Student: Which surface does this nanobody cover on its target, 6-carboxy-5,6,7,8-tetrahydropterin synthase from Jeotgalicoccus?

The target sequence is: MNINDVKPPAEFKYFEEQVTIHKHFSFICDNRIFFSNTAFKDLKNHHYSFSIEISSPVNALGLATDFHLIDKIYDEEIGIKLDNCLLNETLPEMNTTAENISYWLFEELSARLPENDVLLKVTLYENPRQGVTITKQMTLHKFT

The starting nanobody is: EVQLVESGGGLVQAGGSLRLSCVASGIILELYKIAWYRQPPGNERDWVATIYRDTTRYADSVKGRFTVSRDNAKNTLYLQMNSLEPEDTATYYCWDVWEMIWGQGTLVTVSS

Tutor: It covers a helix carrying target Glu107, Ser110 and Ala111, the following loop with Leu113 and Glu115, and a patch formed by Val118, Lys136 and Leu140. The structures and the effects of all mutations are inferred by computation, not measured. Residues are numbered sequentially along each chain, without an antibody numbering scheme.

Student: Does p.Trp98Ile in the binder improve complementarity with the target?

Tutor: No, predicted binding is far worse than for the parent, meaning the best design so far. Trp98, in CDR3, lies against target Val118, Lys136 and Leu140, whereas the mutant cannot be placed reliably on the target. A short, branched side chain may be a poor substitute for a flat aromatic face here. The parent keeps Trp98.

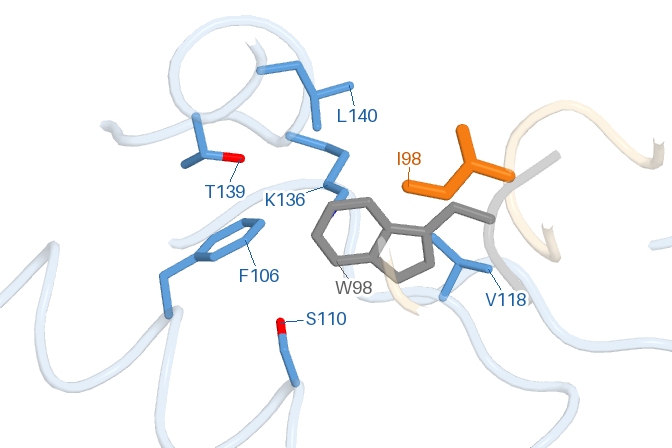
The p.Trp98Ile site, with the old side chain in gray, the new one in orange, and target residues including Val118, Lys136 and Leu140 in blue. Dashes in these pictures mark polar contacts in a single prediction; only those that persist from model to model count as bonds in the text.

Student: What is the prediction for p.Arg53Lys?

Tutor: Complex formation is predicted to be strongly disfavoured. Arg53, in CDR2, forms a salt bridge with target Glu107, and with lysine no dependable binding arrangement emerges. The positive charge is conserved, so arginine's longer reach or its broad hydrogen-bonding tip probably matters. Arg53 stays.

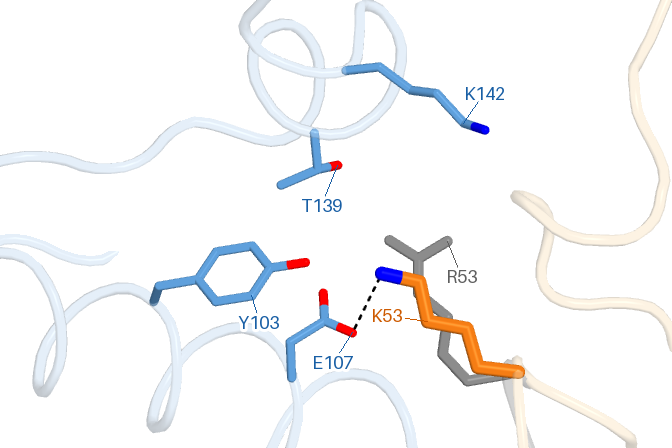
The p.Arg53Lys site with target Tyr103, Glu107, Thr139 and Lys142.

Student: If we swap in p.Met100Gln, does the binder hold on any differently?

Tutor: Yes, it is predicted to hold on better. Met100, in CDR3, only grazes target Gln18, and the glutamine makes similarly faint contact with target Val118. A polar amide may suit this marginal position, but such light contacts do not really explain the gain. This mutant becomes the parent.

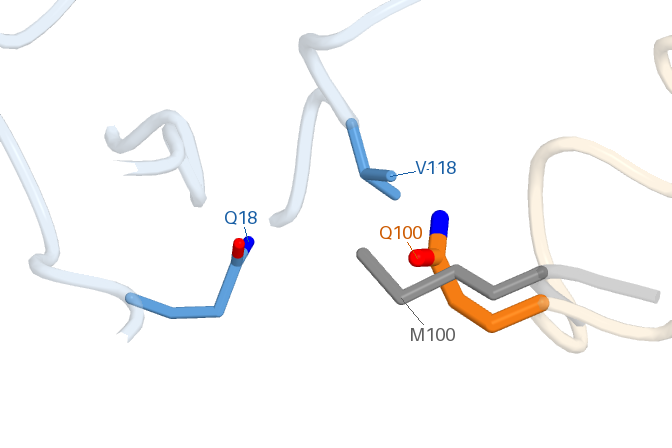
The p.Met100Gln site with target Gln18 and Val118.

Student: Rate p.Arg57Lys: helps, hurts, or neutral?

Tutor: It hurts predicted binding. Arg57, in CDR2, forms a salt bridge with Glu115 in the target loop, and lysine forms one too. Arginine's flat guanidinium group may meet the carboxylate with better geometry, though the contacts alone show no difference. The parent keeps Arg57.

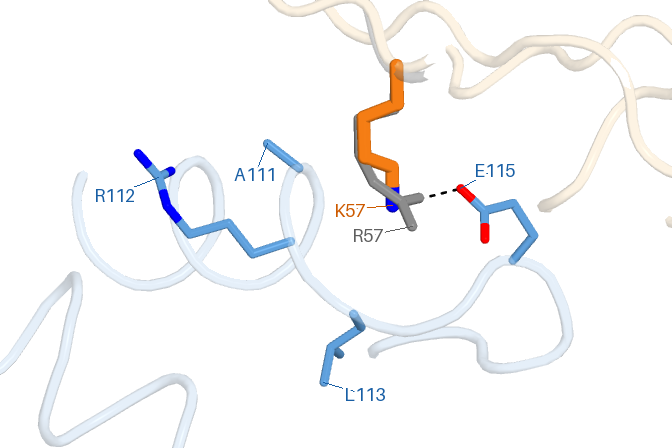
The p.Arg57Lys site with target Ala111, Arg112, Leu113 and Glu115.

Student: Does p.Tyr32His improve the fit at the interface?

Tutor: Yes, binding is predicted to improve. Tyr32, in CDR1, rests against target Leu140, which the smaller histidine only brushes. Elsewhere, binder Trp95 gains a hydrogen bond to the backbone of target Glu115. Since the local contact diminishes, the benefit may come from the nanobody settling a little differently. His32 joins Gln100 in the parent.

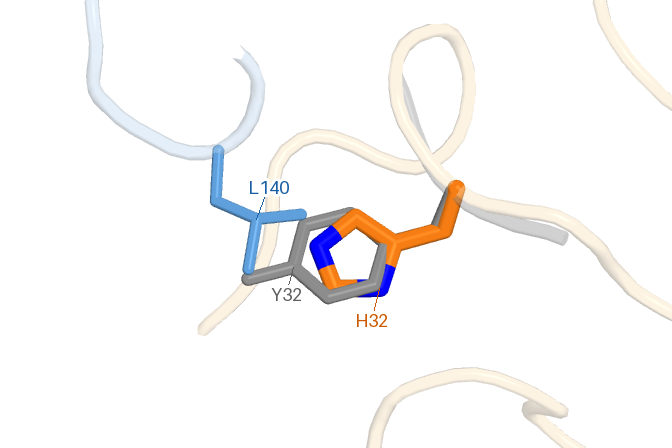
The p.Tyr32His site with target Leu140.

Student: How should p.Thr50Asn affect complex formation?

Tutor: It is predicted to disfavour it strongly. Thr50, in CDR2, sits against target Glu115 and hydrogen-bonds to it, and asparagine does both as well. The neighbours rearrange, however: binder Lys33 gains a salt bridge to Glu115 and binder Ala35 comes into contact with it, while binder Arg57 leaves it to pair with target Glu77. The longer side chain plausibly upsets the network around Glu115 even while keeping its own bond. Thr50 stays.

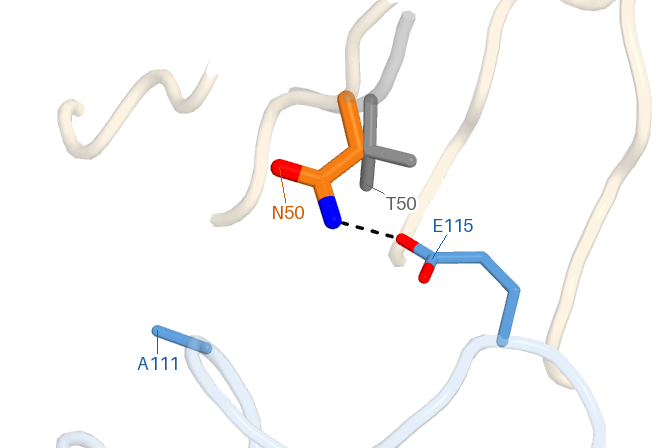
The p.Thr50Asn site with target Ala111 and Glu115.

Student: With p.Tyr52Phe, does the binder's hold change?

Tutor: Yes, its predicted hold weakens. Tyr52, in CDR2, lies along the target helix at Glu107, Ser110 and Ala111 and hydrogen-bonds to Glu107. Phenylalanine covers the same residues but has no hydroxyl for that bond, and binder Trp95 also loses its bond to the target backbone. Either loss could contribute. The parent keeps Tyr52.

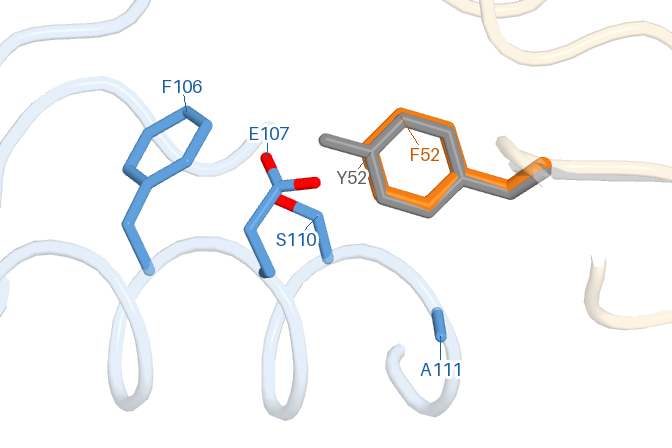
The p.Tyr52Phe site with target Phe106, Glu107, Ser110 and Ala111.

Student: Is p.Arg57Leu helpful, harmful, or neutral?

Tutor: Very harmful, in the prediction. The salt bridge to target Glu115 disappears, leucine makes only glancing contact with target Ala111, and the hydrogen bond from binder Trp95 is lost. Lysine costs less at this position, which suggests that positive charge matters and that arginine presents it best. Arg57 stays.

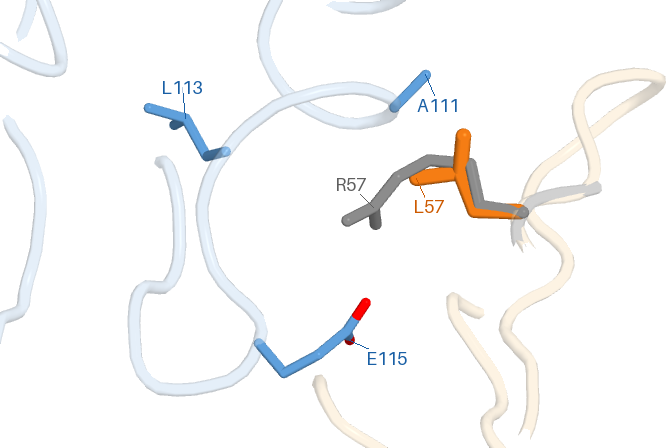
The p.Arg57Leu site with target Ala111, Leu113 and Glu115.

Student: Does p.Tyr52Val improve complementarity?

Tutor: No, predicted binding worsens sharply. The tyrosine covers target Glu107, Ser110 and Ala111, but the valine mutant yields no trustworthy complex. Phenylalanine does less damage, so the ring itself seems important, and valine is probably too short to span that stretch of helix. The parent is unchanged.

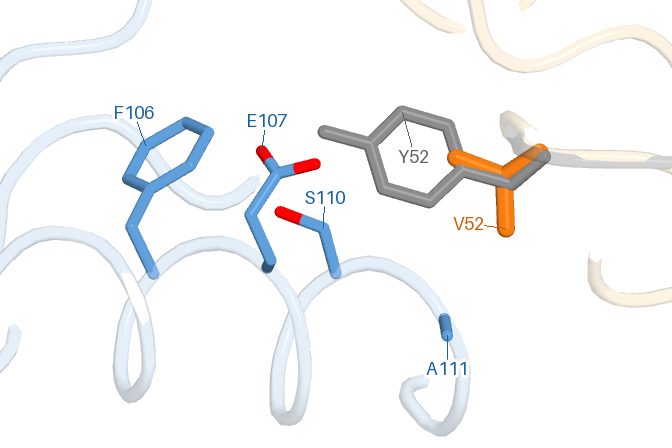
The p.Tyr52Val mutant laid onto the parent's pose, with target Phe106, Glu107, Ser110 and Ala111.

Student: What outcome is expected for p.Trp98Gln?

Tutor: Complex formation is predicted to be disfavoured. In the current parent, Trp98 contacts target Val118 and Lys136. Glutamine contacts target Lys136 and Leu140 and adds a backbone hydrogen bond to Lys136, but the Val118 contact and the bond from binder Trp95 are gone. A flexible amide may be easier to accommodate than isoleucine while still offering too little nonpolar surface. The mutation is not kept.

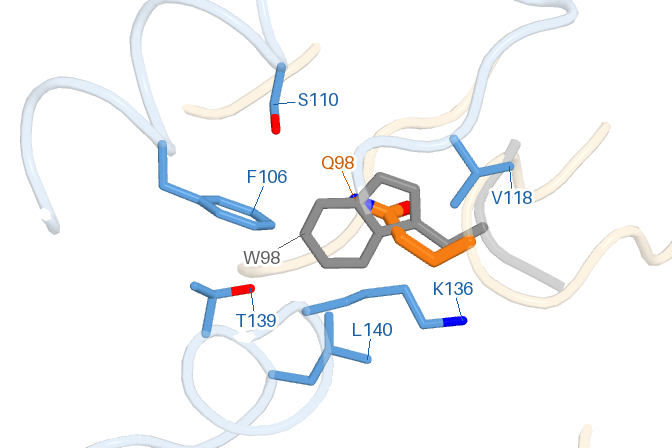
The p.Trp98Gln site with target residues including Val118, Lys136 and Leu140.

Student: If we swap in p.Thr50Ala, is the grip any different?

Tutor: Yes, it is expected to loosen. Alanine still touches target Glu115 but lacks threonine's hydroxyl to hydrogen-bond with it. Binder Lys33 gains a salt bridge to Glu115, apparently without making up the loss. Together with the asparagine mutant, this suggests that the position needs both compactness and a hydrogen-bond donor. Thr50 stays.

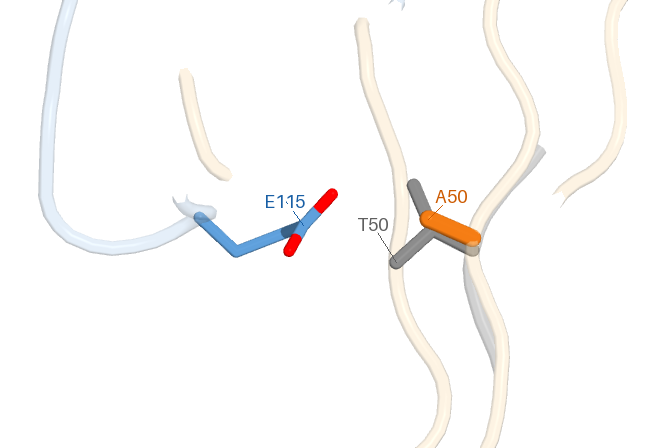
The p.Thr50Ala site with target Glu115.

Student: How does p.Ile28Leu rate: helps, hurts, or neutral?

Tutor: Neutral, with predicted binding about the same. In CDR1, either side chain leans on target Lys142, and in the mutant binder Glu30 also touches that lysine. The two similarly sized hydrophobic residues seem interchangeable here. The parent keeps Ile28.

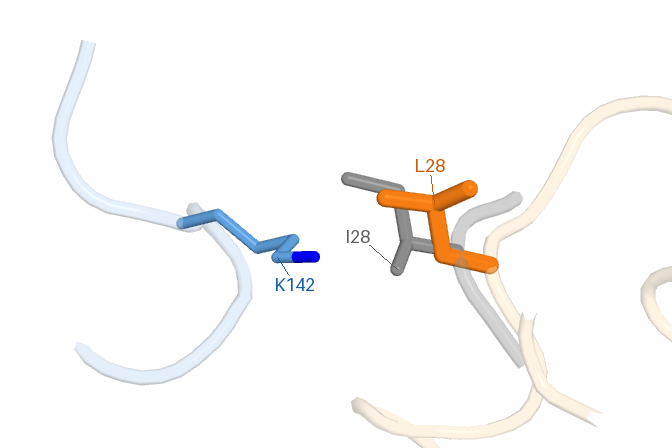
The p.Ile28Leu site with target Lys142.

Student: Does p.Tyr52Ile make a better match to the target?

Tutor: No, binding is predicted to be far worse. Where tyrosine lies along the helix and bonds to target Glu107, isoleucine leaves the nanobody without a convincing placement, as valine does. Hydrophobicity alone appears insufficient, and a side chain that branches near the backbone probably cannot mimic the ring. Tyr52 stays.

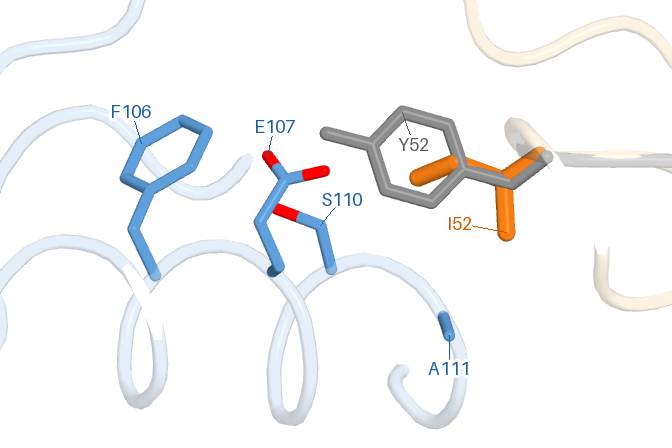
The p.Tyr52Ile mutant laid onto the parent's pose, with target Phe106, Glu107, Ser110 and Ala111.

Student: Predict the effect of p.Val97Leu on complex formation.

Tutor: The complex is predicted to be strongly disfavoured. Val97, in CDR3, sits against target Glu115. Leucine does too, but binder Trp95 loses its hydrogen bond to the Glu115 backbone. The extra bulk may crowd the target loop, although milder setbacks lose that bond as well, so it does not explain the size of this one. The parent keeps Val97.

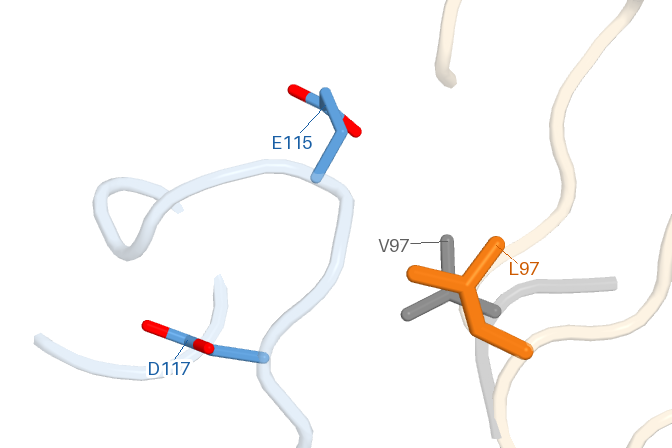
The p.Val97Leu site with target Glu115 and Asp117.

Student: Does the binder hold on differently with p.Trp98Phe?

Tutor: Yes, it is predicted to hold on better. Tryptophan contacts target Val118 and Lys136, while phenylalanine nestles against target Ser110, Lys136 and Leu140, with a backbone hydrogen bond to Lys136. Glutamine makes similar contacts yet fares worse, so a compact aromatic ring probably suits this patch.

Nearby, binder Arg53 gains a hydrogen bond to target Tyr103 and loses its close packing against Glu107, though the salt bridge remains. Binder Tyr52 loses its hydrogen bond to Glu107, so that bond appears dispensable in this setting. Phe98 is carried forward.

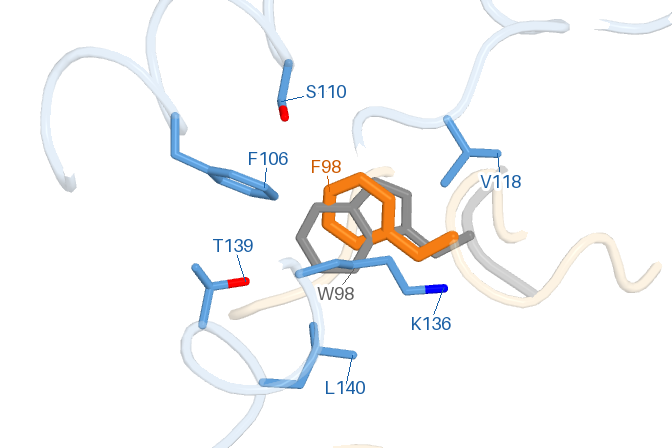
The p.Trp98Phe site with target residues including Ser110, Val118, Lys136 and Leu140.

Student: Which design is best overall?

Tutor: It is p.Tyr32His + p.Trp98Phe + p.Met100Gln, which is predicted to bind far better than the start and has a confidently modelled interface.

Its sequence is: EVQLVESGGGLVQAGGSLRLSCVASGIILELHKIAWYRQPPGNERDWVATIYRDTTRYADSVKGRFTVSRDNAKNTLYLQMNSLEPEDTATYYCWDVFEQIWGQGTLVTVSS

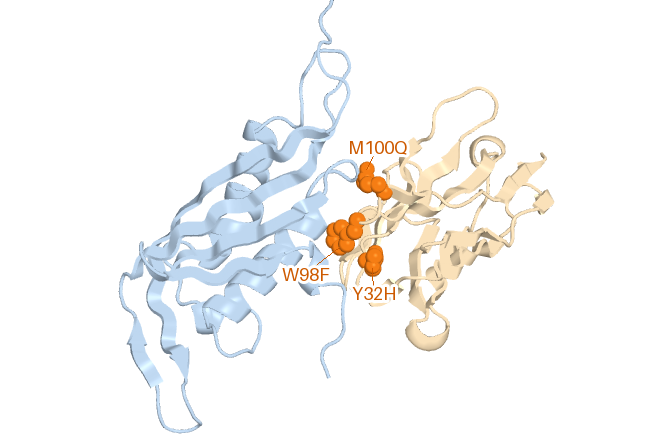
The whole final complex, with the target in pale blue, the binder in pale orange, and the side chains that differ from the start as orange spheres.

Student: What does this target want from a binder?

Tutor: The predictions favour a closely fitted site for target Glu115, with a small hydrogen-bonding threonine at binder position 50, a salt-bridging arginine at 57 and a compact valine at 97. Binder Trp47 and Lys33 also meet that glutamate, and Lys33 bonds to the backbone of target Ser110 and Leu113, though no mutant tests either.

Along the target helix, they favour an aromatic ring at binder position 52, preferably tyrosine, and arginine at 53 opposite target Glu107. Against target Lys136 and Leu140, they favour an aromatic at binder position 98, with phenylalanine ahead of tryptophan. Among the lighter contacts, histidine is preferred at 32 and glutamine at 100, while 28 accepts isoleucine or leucine.

They argue against lysine for either arginine, loss of charge at 57, branched aliphatic residues at 52 or 98, glutamine at 98, removal of the hydroxyl at 50, and extra bulk at 50 or 97.